Fitting a nanobody to a helical face of a bacterial nucleotidyltransferase

This site posed a problem of mixed chemistry. Its helices and an adjoining loop presented nonpolar side chains close to acidic and basic ones, so a binder had to cover greasy surface without stranding charged or hydrogen-bonding groups away from water. The target was a bacterial nucleotidyltransferase, and the binder was a 119-residue nanobody. All structures and binding effects described here came from computation rather than measurement.

Target sequence: MIPEELSLVSDDLTRITARLAEVLVMEKSDVIRDSAVKRFELCFESAWKAIKVFARLQGKECYSPRECFRTAYQLGLVHYETDWLDMVKDRNEVTHLYKEDFANEVYGRLPRYLAHFQTLIEALKIRSKDFASPST

Starting nanobody: QVQLVESGGGLVQAGGTLKLSCAASGSISSNYRMAWYRQAPGKQRELVASIVNGGYTGYADSVKGRFTISKDNAENTLYLRMNSLKPEDTAVYYCKADVEIGRRYYEYWGQGTQVTVSS

The predicted pose of the binder on its target:
Amino acid sequence: MIPEELSLVSDDLTRITARLAEVLVMEKSDVIRDSAVKRFELCFESAWKAIKVFARLQGKECYSPRECFRTAYQLGLVHYETDWLDMVKDRNEVTHLYKEDFANEVYGRLPRYLAHFQTLIEALKIRSKDFASPST
Amino acid sequence: QVQLVESGGGLVQAGGTLKLSCAASGSISSNYRMAWYRQAPGKQRELVASIVNGGYTGYADSVKGRFTISKDNAENTLYLRMNSLKPEDTAVYYCKADVEIGRRYYEYWGQGTQVTVSS
Repeated sequence: MIPEELSLVSDDLTRITARLAEVLVMEKSDVIRDSAVKRFELCFESAWKAIKVFARLQGKECYSPRECFRTAYQLGLVHYETDWLDMVKDRNEVTHLYKEDFANEVYGRLPRYLAHFQTLIEALKIRSKDFASPST
Repeated sequence: QVQLVESGGGLVQAGGTLKLSCAASGSISSNYRMAWYRQAPGKQRELVASIVNGGYTGYADSVKGRFTISKDNAENTLYLRMNSLKPEDTAVYYCKADVEIGRRYYEYWGQGTQVTVSS
């Protein structure tokens, strides 16, 4: 069985990632753009929390998004570390100050970020089998 | 630069089928969003169907169940299969690609292909 905590955070990330994809297939408007950016923020939070749980099962701790993404890279859970660090920068800027031009730029990067969240979900699914047992 | 070229339009009787293609050229990633739009005479351009990574698709209510969007990443080509065509589907159909180049967001449009559905 997959550890319950890892399963729960992986399911949460999966649901939130689907919500981001849903809005990205809609016609762009100020409302849709702002919804997509907010859903990216939720995906971002869910992703590093899922990584934190995974890292703990590997005997490692991480306490921030940047640290957790680096730890995930070191553990071979994710690739393209610079793209994940780009997400940290975008996430911090959308949180601190609303700027329509910046929101539009982040919106344009969301298809690439969506792909990274989808890849992380698959990696967690594959790697969670390392902790599974026939019975506990 | 990205270039988009639509094909497959034409005249068809109501109830008929067409398959539109949009060939993309230039430097593009498989991680972008693509869509079909249409514009009938005297009307505003409207979204018909869209696709993003992971096989997620969206459709206008007027075409749900009749139209299917798909993408062939190996051929870098977007498709729109249109079944059960109606006279109100008559429009110029445009391919659109939302592309990230150098962390900048760009919108590219094709020149359009005419679809005419006769009653």

Residues are numbered sequentially along each chain, not by an antibody scheme. Every replacement was made in the binder, and each variant was compared with the parent sequence, meaning the best design up to that point. Initially, the binder's CDR2 loop lay over the target's Ala21, Leu24 and Val25, while CDR3 reached the charged region around target Asp86 and Arg109.

The first variant was p.Ile28Thr + p.Tyr32Asn, in CDR1. Ile28 had no lasting contact with the target, and Tyr32 only grazed its Pro111. Predicted affinity was higher, and this became the parent sequence. Neither new side chain held a steady contact, but binder Asn53 gained a hydrogen bond to the backbone of Pro111. The benefit may therefore have been indirect, and could not be assigned to either replacement alone.

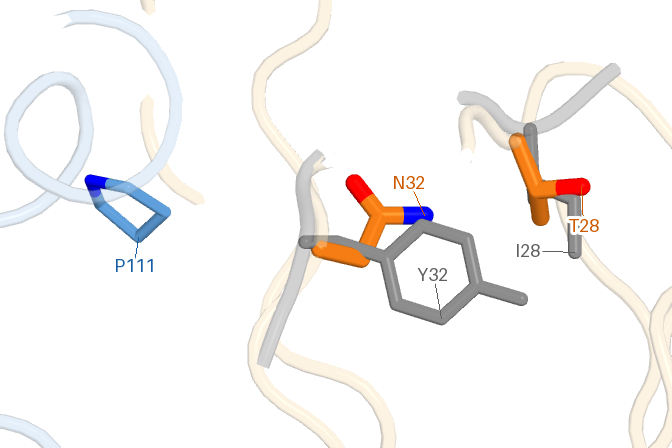
The p.Ile28Thr + p.Tyr32Asn replacements near target Pro111, with old side chains in gray, new ones in orange and target residues in blue. Only one of the repeated predictions is pictured each time, with dashes for its possible hydrogen bonds; the text follows the consensus of the predictions, so the two can differ.

In CDR2, p.Tyr56Asp + p.Thr57Lys + p.Gly58Met changed a continuous stretch. Tyr56 had rested against target Ala18 and Ala21, while the other two skimmed Val25. The variant was predicted to bind far worse and was dropped. It could not be placed reliably on the target. Putting a carboxylate where a ring had covered nonpolar surface was a plausible cause, though the other replacements may have contributed.

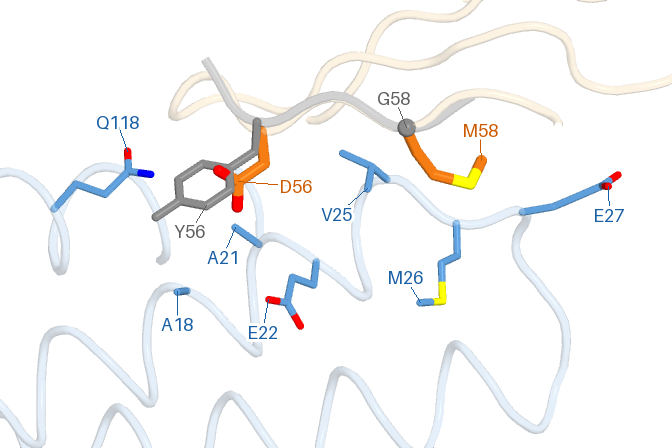
The p.Tyr56Asp and p.Gly58Met replacements overlaid on the parent's pose, near target Ala18, Ala21 and Val25.

The variant p.Gly102Asn + p.Arg104Leu altered CDR3, where Gly102 had no regular partner and Arg104 brushed target Glu105. It was less likely to bind, by the model, and the parent sequence stayed. Neither new residue engaged the target consistently. Lost attraction to Glu105 or a less flexible loop was conceivable, but the contacts did not explain the decline.

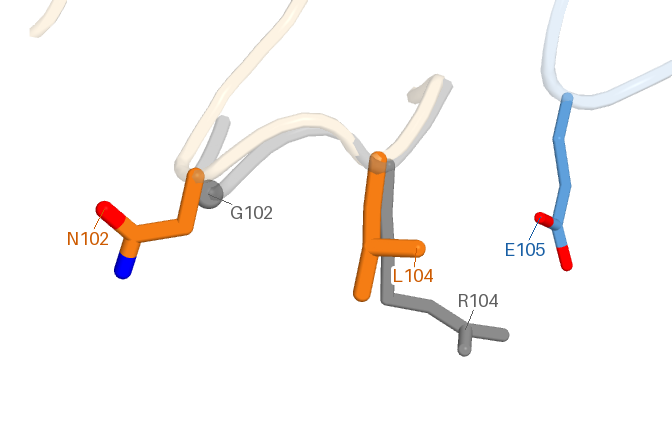
The p.Gly102Asn + p.Arg104Leu replacements, with target Glu105.

On its own, p.Tyr56Lys exchanged the ring lying on target Ala18 and Ala21 for a flexible, charged chain. Predicted affinity was far lower, so it was not kept. No dependable binding arrangement emerged. This single replacement showed that position 56 mattered, probably because lysine could not supply a broad, flat face to cover the alanines.

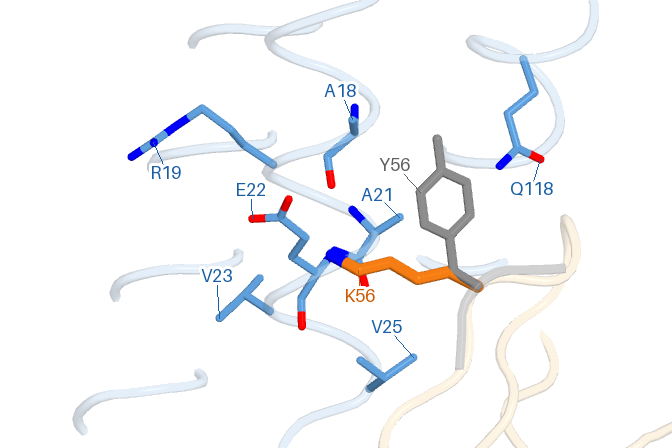
The p.Tyr56Lys replacement overlaid on the parent's pose, near target Ala18, Ala21 and Glu22.

With p.Tyr56Ser + p.Arg104Phe, the same ring over the target's alanines was replaced, along with the arginine at the edge of target Glu105. This was expected to be a much weaker binder and was discarded. Its position on the target was again uncertain. Serine retained a hydroxyl, which suggested that a hydroxyl without the ring was insufficient, although Phe104 could have shared the blame.

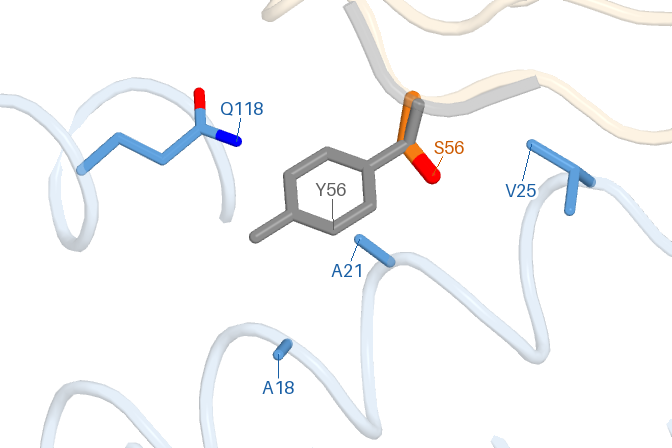
The p.Tyr56Ser replacement overlaid on the parent's pose, near target Ala18, Ala21 and Val25.

Next came p.Ile51Val + p.Tyr56Gln + p.Tyr105Leu. Ile51 had lightly touched target Val25, Tyr56 had covered Ala18 and Ala21, and Tyr105 had leaned on Gly108. The model made this variant far less likely to bind, leaving the parent sequence unchanged. Val51 and Leu105 preserved the old contacts, and Gln56 lay against target Ala21, Glu22 and Val25. Elsewhere, binder Asn53 reached Ala115, while binder Arg103 stopped pressing against Asp86. Glutamine thus reached the surface, but perhaps covered it less effectively than a ring.

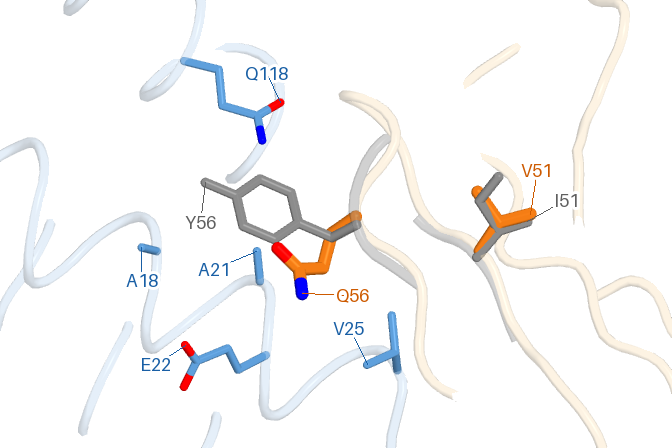
The p.Ile51Val and p.Tyr56Gln replacements, near target Ala21, Glu22 and Val25.

The replacement p.Arg33Lys kept a positive charge in CDR1, where the arginine had been hydrogen-bonded to the backbone of target Leu24. It was predicted to bind better and became the parent sequence. Lys33 bonded to the backbones of target Leu24 and Met26 and to Tyr107, and nestled against Leu24 and Val25. Binder Tyr56 traded its Ala18 contact for Leu114 and a hydrogen bond to Gln118, partners that binder Val52 and Asn53 respectively gave up. The compact ammonium group probably suited the backbone carbonyls at this helix end better than arginine's wide guanidinium.

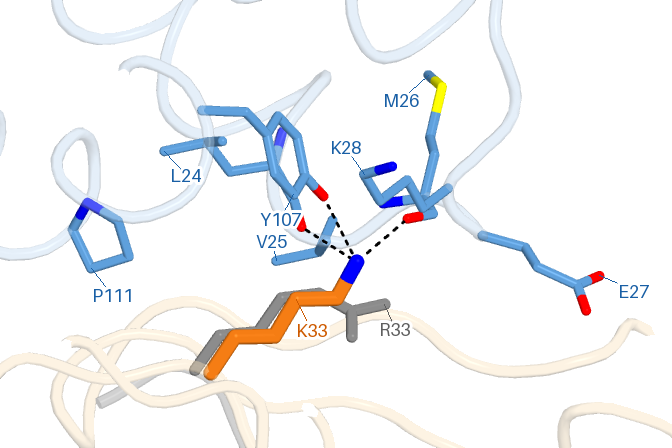
The p.Arg33Lys replacement among target Leu24, Val25, Met26 and Tyr107.

In p.Thr57Ile + p.Gly102Asn + p.Glu107Leu, the old residues were all peripheral. Thr57 grazed target Val25, Gly102 had no steady partner, and Glu107 just reached target Lys28. Predicted affinity was about the same, and the variant was not adopted. Ile57 remained marginal, Asn102 and Leu107 made no lasting contact, and nearby packing shifted a little. Tolerance of Asn102 here hinted that p.Arg104Leu had caused the earlier decline, though the backgrounds differed.

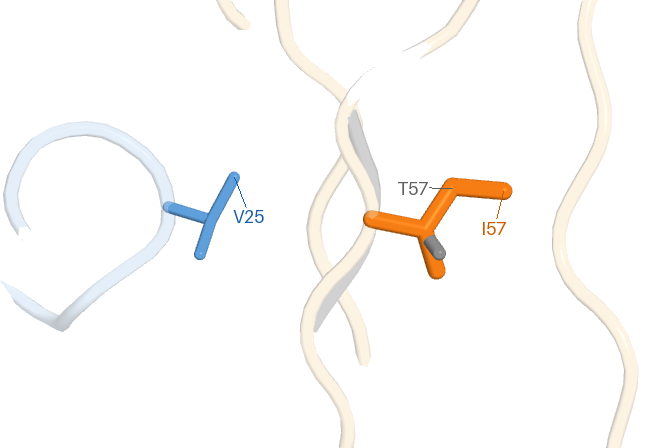
The p.Thr57Ile replacement beside target Val25.

Tested alone, p.Thr57Ile again replaced the threonine bordering target Val25. It was expected to bind about as well as the parent sequence, which was retained. Isoleucine still only skimmed Val25, while binder Val52 gained contact with Pro111 and binder Lys33 lost its packing against Val25. Extra nonpolar bulk apparently offered little where it could not be buried.

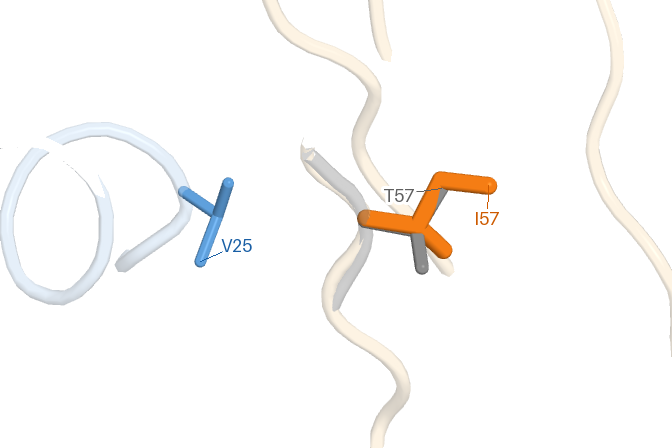
The lone p.Thr57Ile replacement, with target Val25.

The combination p.Gly55Val + p.Tyr105Glu + p.Glu107Leu spanned CDR2 and CDR3. Gly55 had no stable contact, Tyr105 now lay against target Lys28, Tyr107 and Gly108, and binder Glu107 brushed Lys28. This was expected to be a stronger binder, and it became the parent sequence. Glu105 kept only the Gly108 contact, while Val55 and Leu107 had no steady partners. Binder Glu100 gained packing against target Arg112, but Lys33 lost its packing and its bond to Tyr107. An acid at 105 may have suited the nearby basic residues of the target, yet the contacts gave no clear explanation or individual credit.

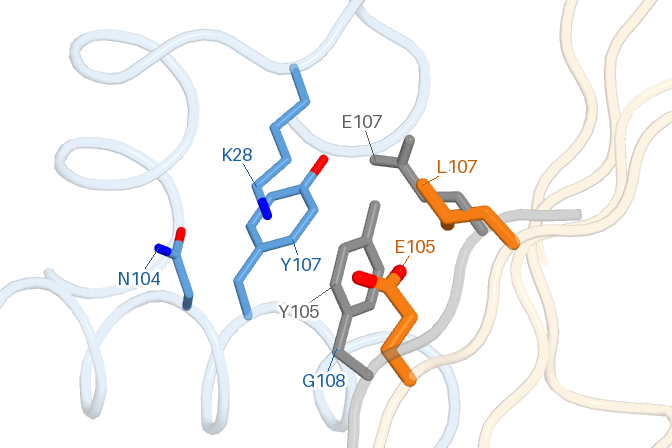
The p.Tyr105Glu and p.Glu107Leu replacements, near target Lys28, Tyr107 and Gly108.

The variant p.Lys33Val + p.Asn53Leu made two polar positions nonpolar. Lys33 had bonded to the backbones of target Leu24 and Met26, and Asn53 had both touched Pro111 and bonded to its backbone. Predicted affinity fell far below that of the parent sequence, which stayed. Val33 met target Pro111 and Leu53 met Leu114 and Ala115, but those hydrogen bonds vanished. The new packing probably could not compensate for leaving backbone groups without partners.

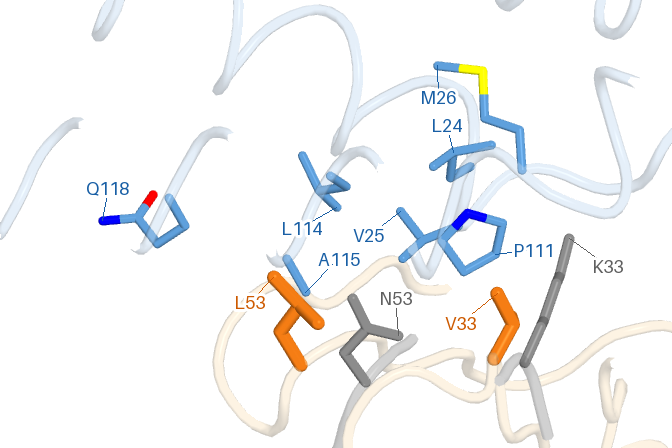
The p.Lys33Val + p.Asn53Leu replacements, near target Leu24, Met26, Pro111 and Leu114.

Both residues changed by p.Asn32Asp + p.Asn53Thr bordered target Pro111, Asn32 loosely and Asn53 through packing and its hydrogen bond. The variant was far less likely to bind, by the model, and was set aside. No trustworthy complex was obtained. Threonine may have been too short to reproduce the bond, although the new charge at 32 was another possible cause.

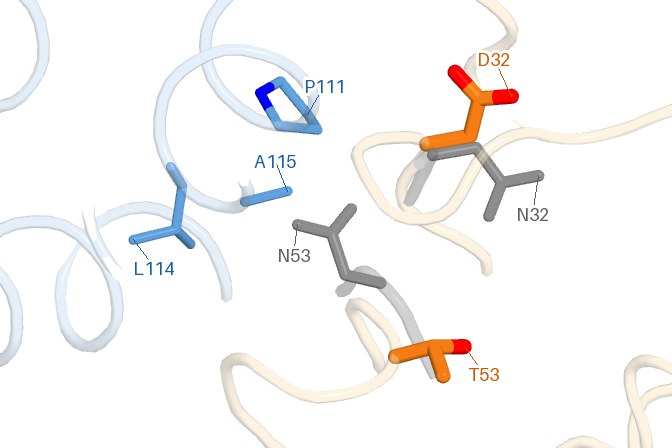
The p.Asn32Asp + p.Asn53Thr replacements overlaid on the parent's pose, near target Pro111, Leu114 and Ala115.

The single replacement p.Arg103Ile addressed a residue in mixed surroundings. Arg103 had formed salt bridges with target Asp86 and Asp90 and packed against Asp86 and Arg109, but sat near the like charges of Lys89, Arg109 and Arg112. The variant was predicted to bind worse and was not kept. Only the hydrogen bond from the binder's backbone to Arg109 survived. The salt bridges and packing had apparently outweighed the repulsion.

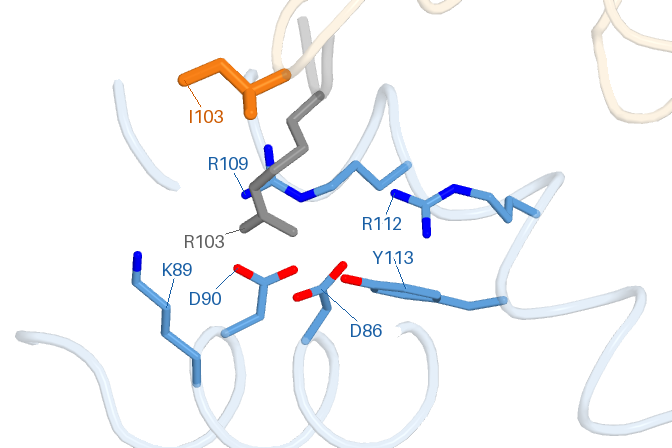
The p.Arg103Ile replacement among target Asp86, Asp90, Arg109 and Arg112.

With p.Tyr56Gly, the side chain that now covered target Ala21 and Leu114 and bonded to Gln118 was removed entirely. Predicted affinity was much lower, and the parent sequence stood. Gly56 scarcely reached Val25. Binder Val55 moved onto Ala21 and Leu114, but Asn53 lost its hold on Pro111. This suggested that the ring both covered the patch and kept CDR2 in position.

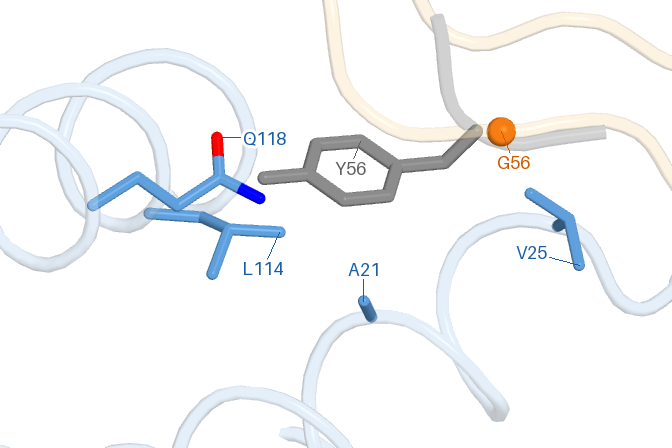
The p.Tyr56Gly replacement, near target Ala21, Val25, Leu114 and Gln118.

In CDR1, p.Asn32Val replaced the asparagine that lightly touched target Pro111. The variant was about equally likely to bind, by the model, and was not carried forward. Valine made similarly faint contact, and a salt bridge appeared between binder Glu105 and target Lys28 without evident benefit. Position 32 seemed too peripheral for this change in polarity to matter.

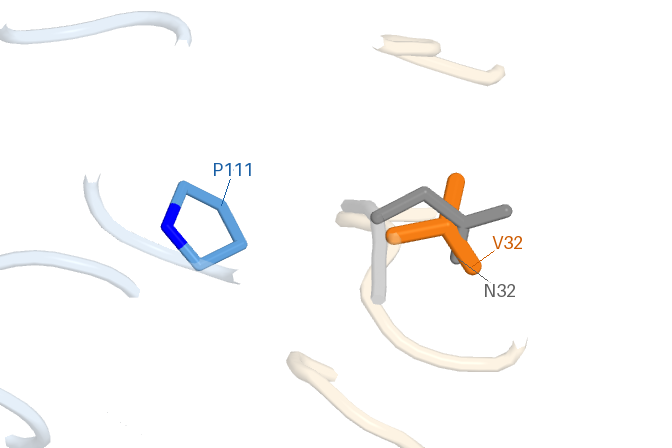
The p.Asn32Val replacement beside target Pro111.

The pair p.Ser50Thr + p.Tyr56His replaced a serine bonded to the backbone of target Val25 and the tyrosine engaging Ala21, Leu114 and Gln118. Predicted affinity was essentially unchanged, so the parent sequence remained. Thr50 kept the bond and added packing against Val25. His56 lost Leu114 but retained Ala21 and the Gln118 bond, and binder Lys33 regained its bond to target Tyr107. A smaller aromatic ring with a polar edge apparently sufficed, though Thr50 might have offset a loss.

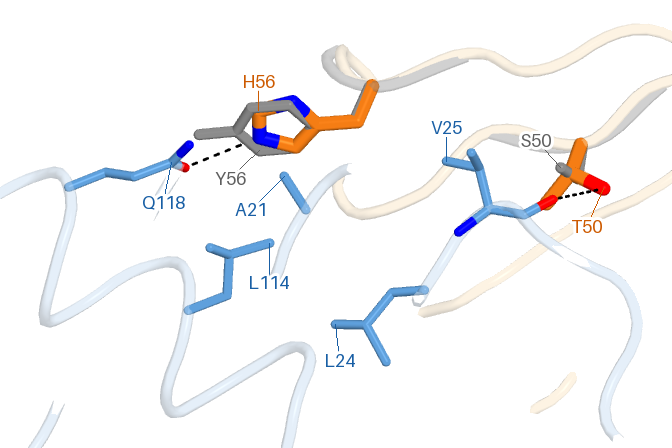
The p.Ser50Thr + p.Tyr56His replacements, near target Ala21, Val25, Leu114 and Gln118.

The best design overall carried p.Ile28Thr + p.Tyr32Asn + p.Arg33Lys + p.Gly55Val + p.Tyr105Glu + p.Glu107Leu. It was predicted to bind far better than the starting nanobody, with a confidently modelled interface.

Final nanobody: QVQLVESGGGLVQAGGTLKLSCAASGSTSSNNKMAWYRQAPGKQRELVASIVNGVYTGYADSVKGRFTISKDNAENTLYLRMNSLKPEDTAVYYCKADVEIGRREYLYWGQGTQVTVSS

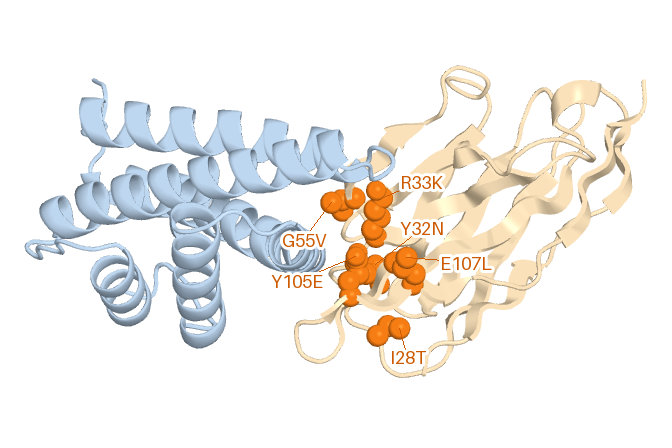
The final complex, with the target in pale blue, the binder in pale orange and side chains that differ from the start as orange spheres.

The predictions favored an aromatic ring at binder position 56, covering target Ala21 and able to hydrogen-bond to Gln118. They favored lysine at 33 for the backbones of target Leu24 and Met26, and arginine at 103 for Asp86 and Asp90. Asn53, bonded to the Pro111 backbone, also appeared worth keeping, although it was never replaced alone. Supporting these were a small hydroxyl residue at 50 and Val52 beside target Val25, Leu47 against Glu27, and Glu100 paired with Arg112, the last three untested. Positions 32 and 57 tolerated nonpolar replacements without predicted gain. What the predictions disfavored was losing the ring at 56, or trading the polar anchors at 33, 53 and 103 for nonpolar side chains.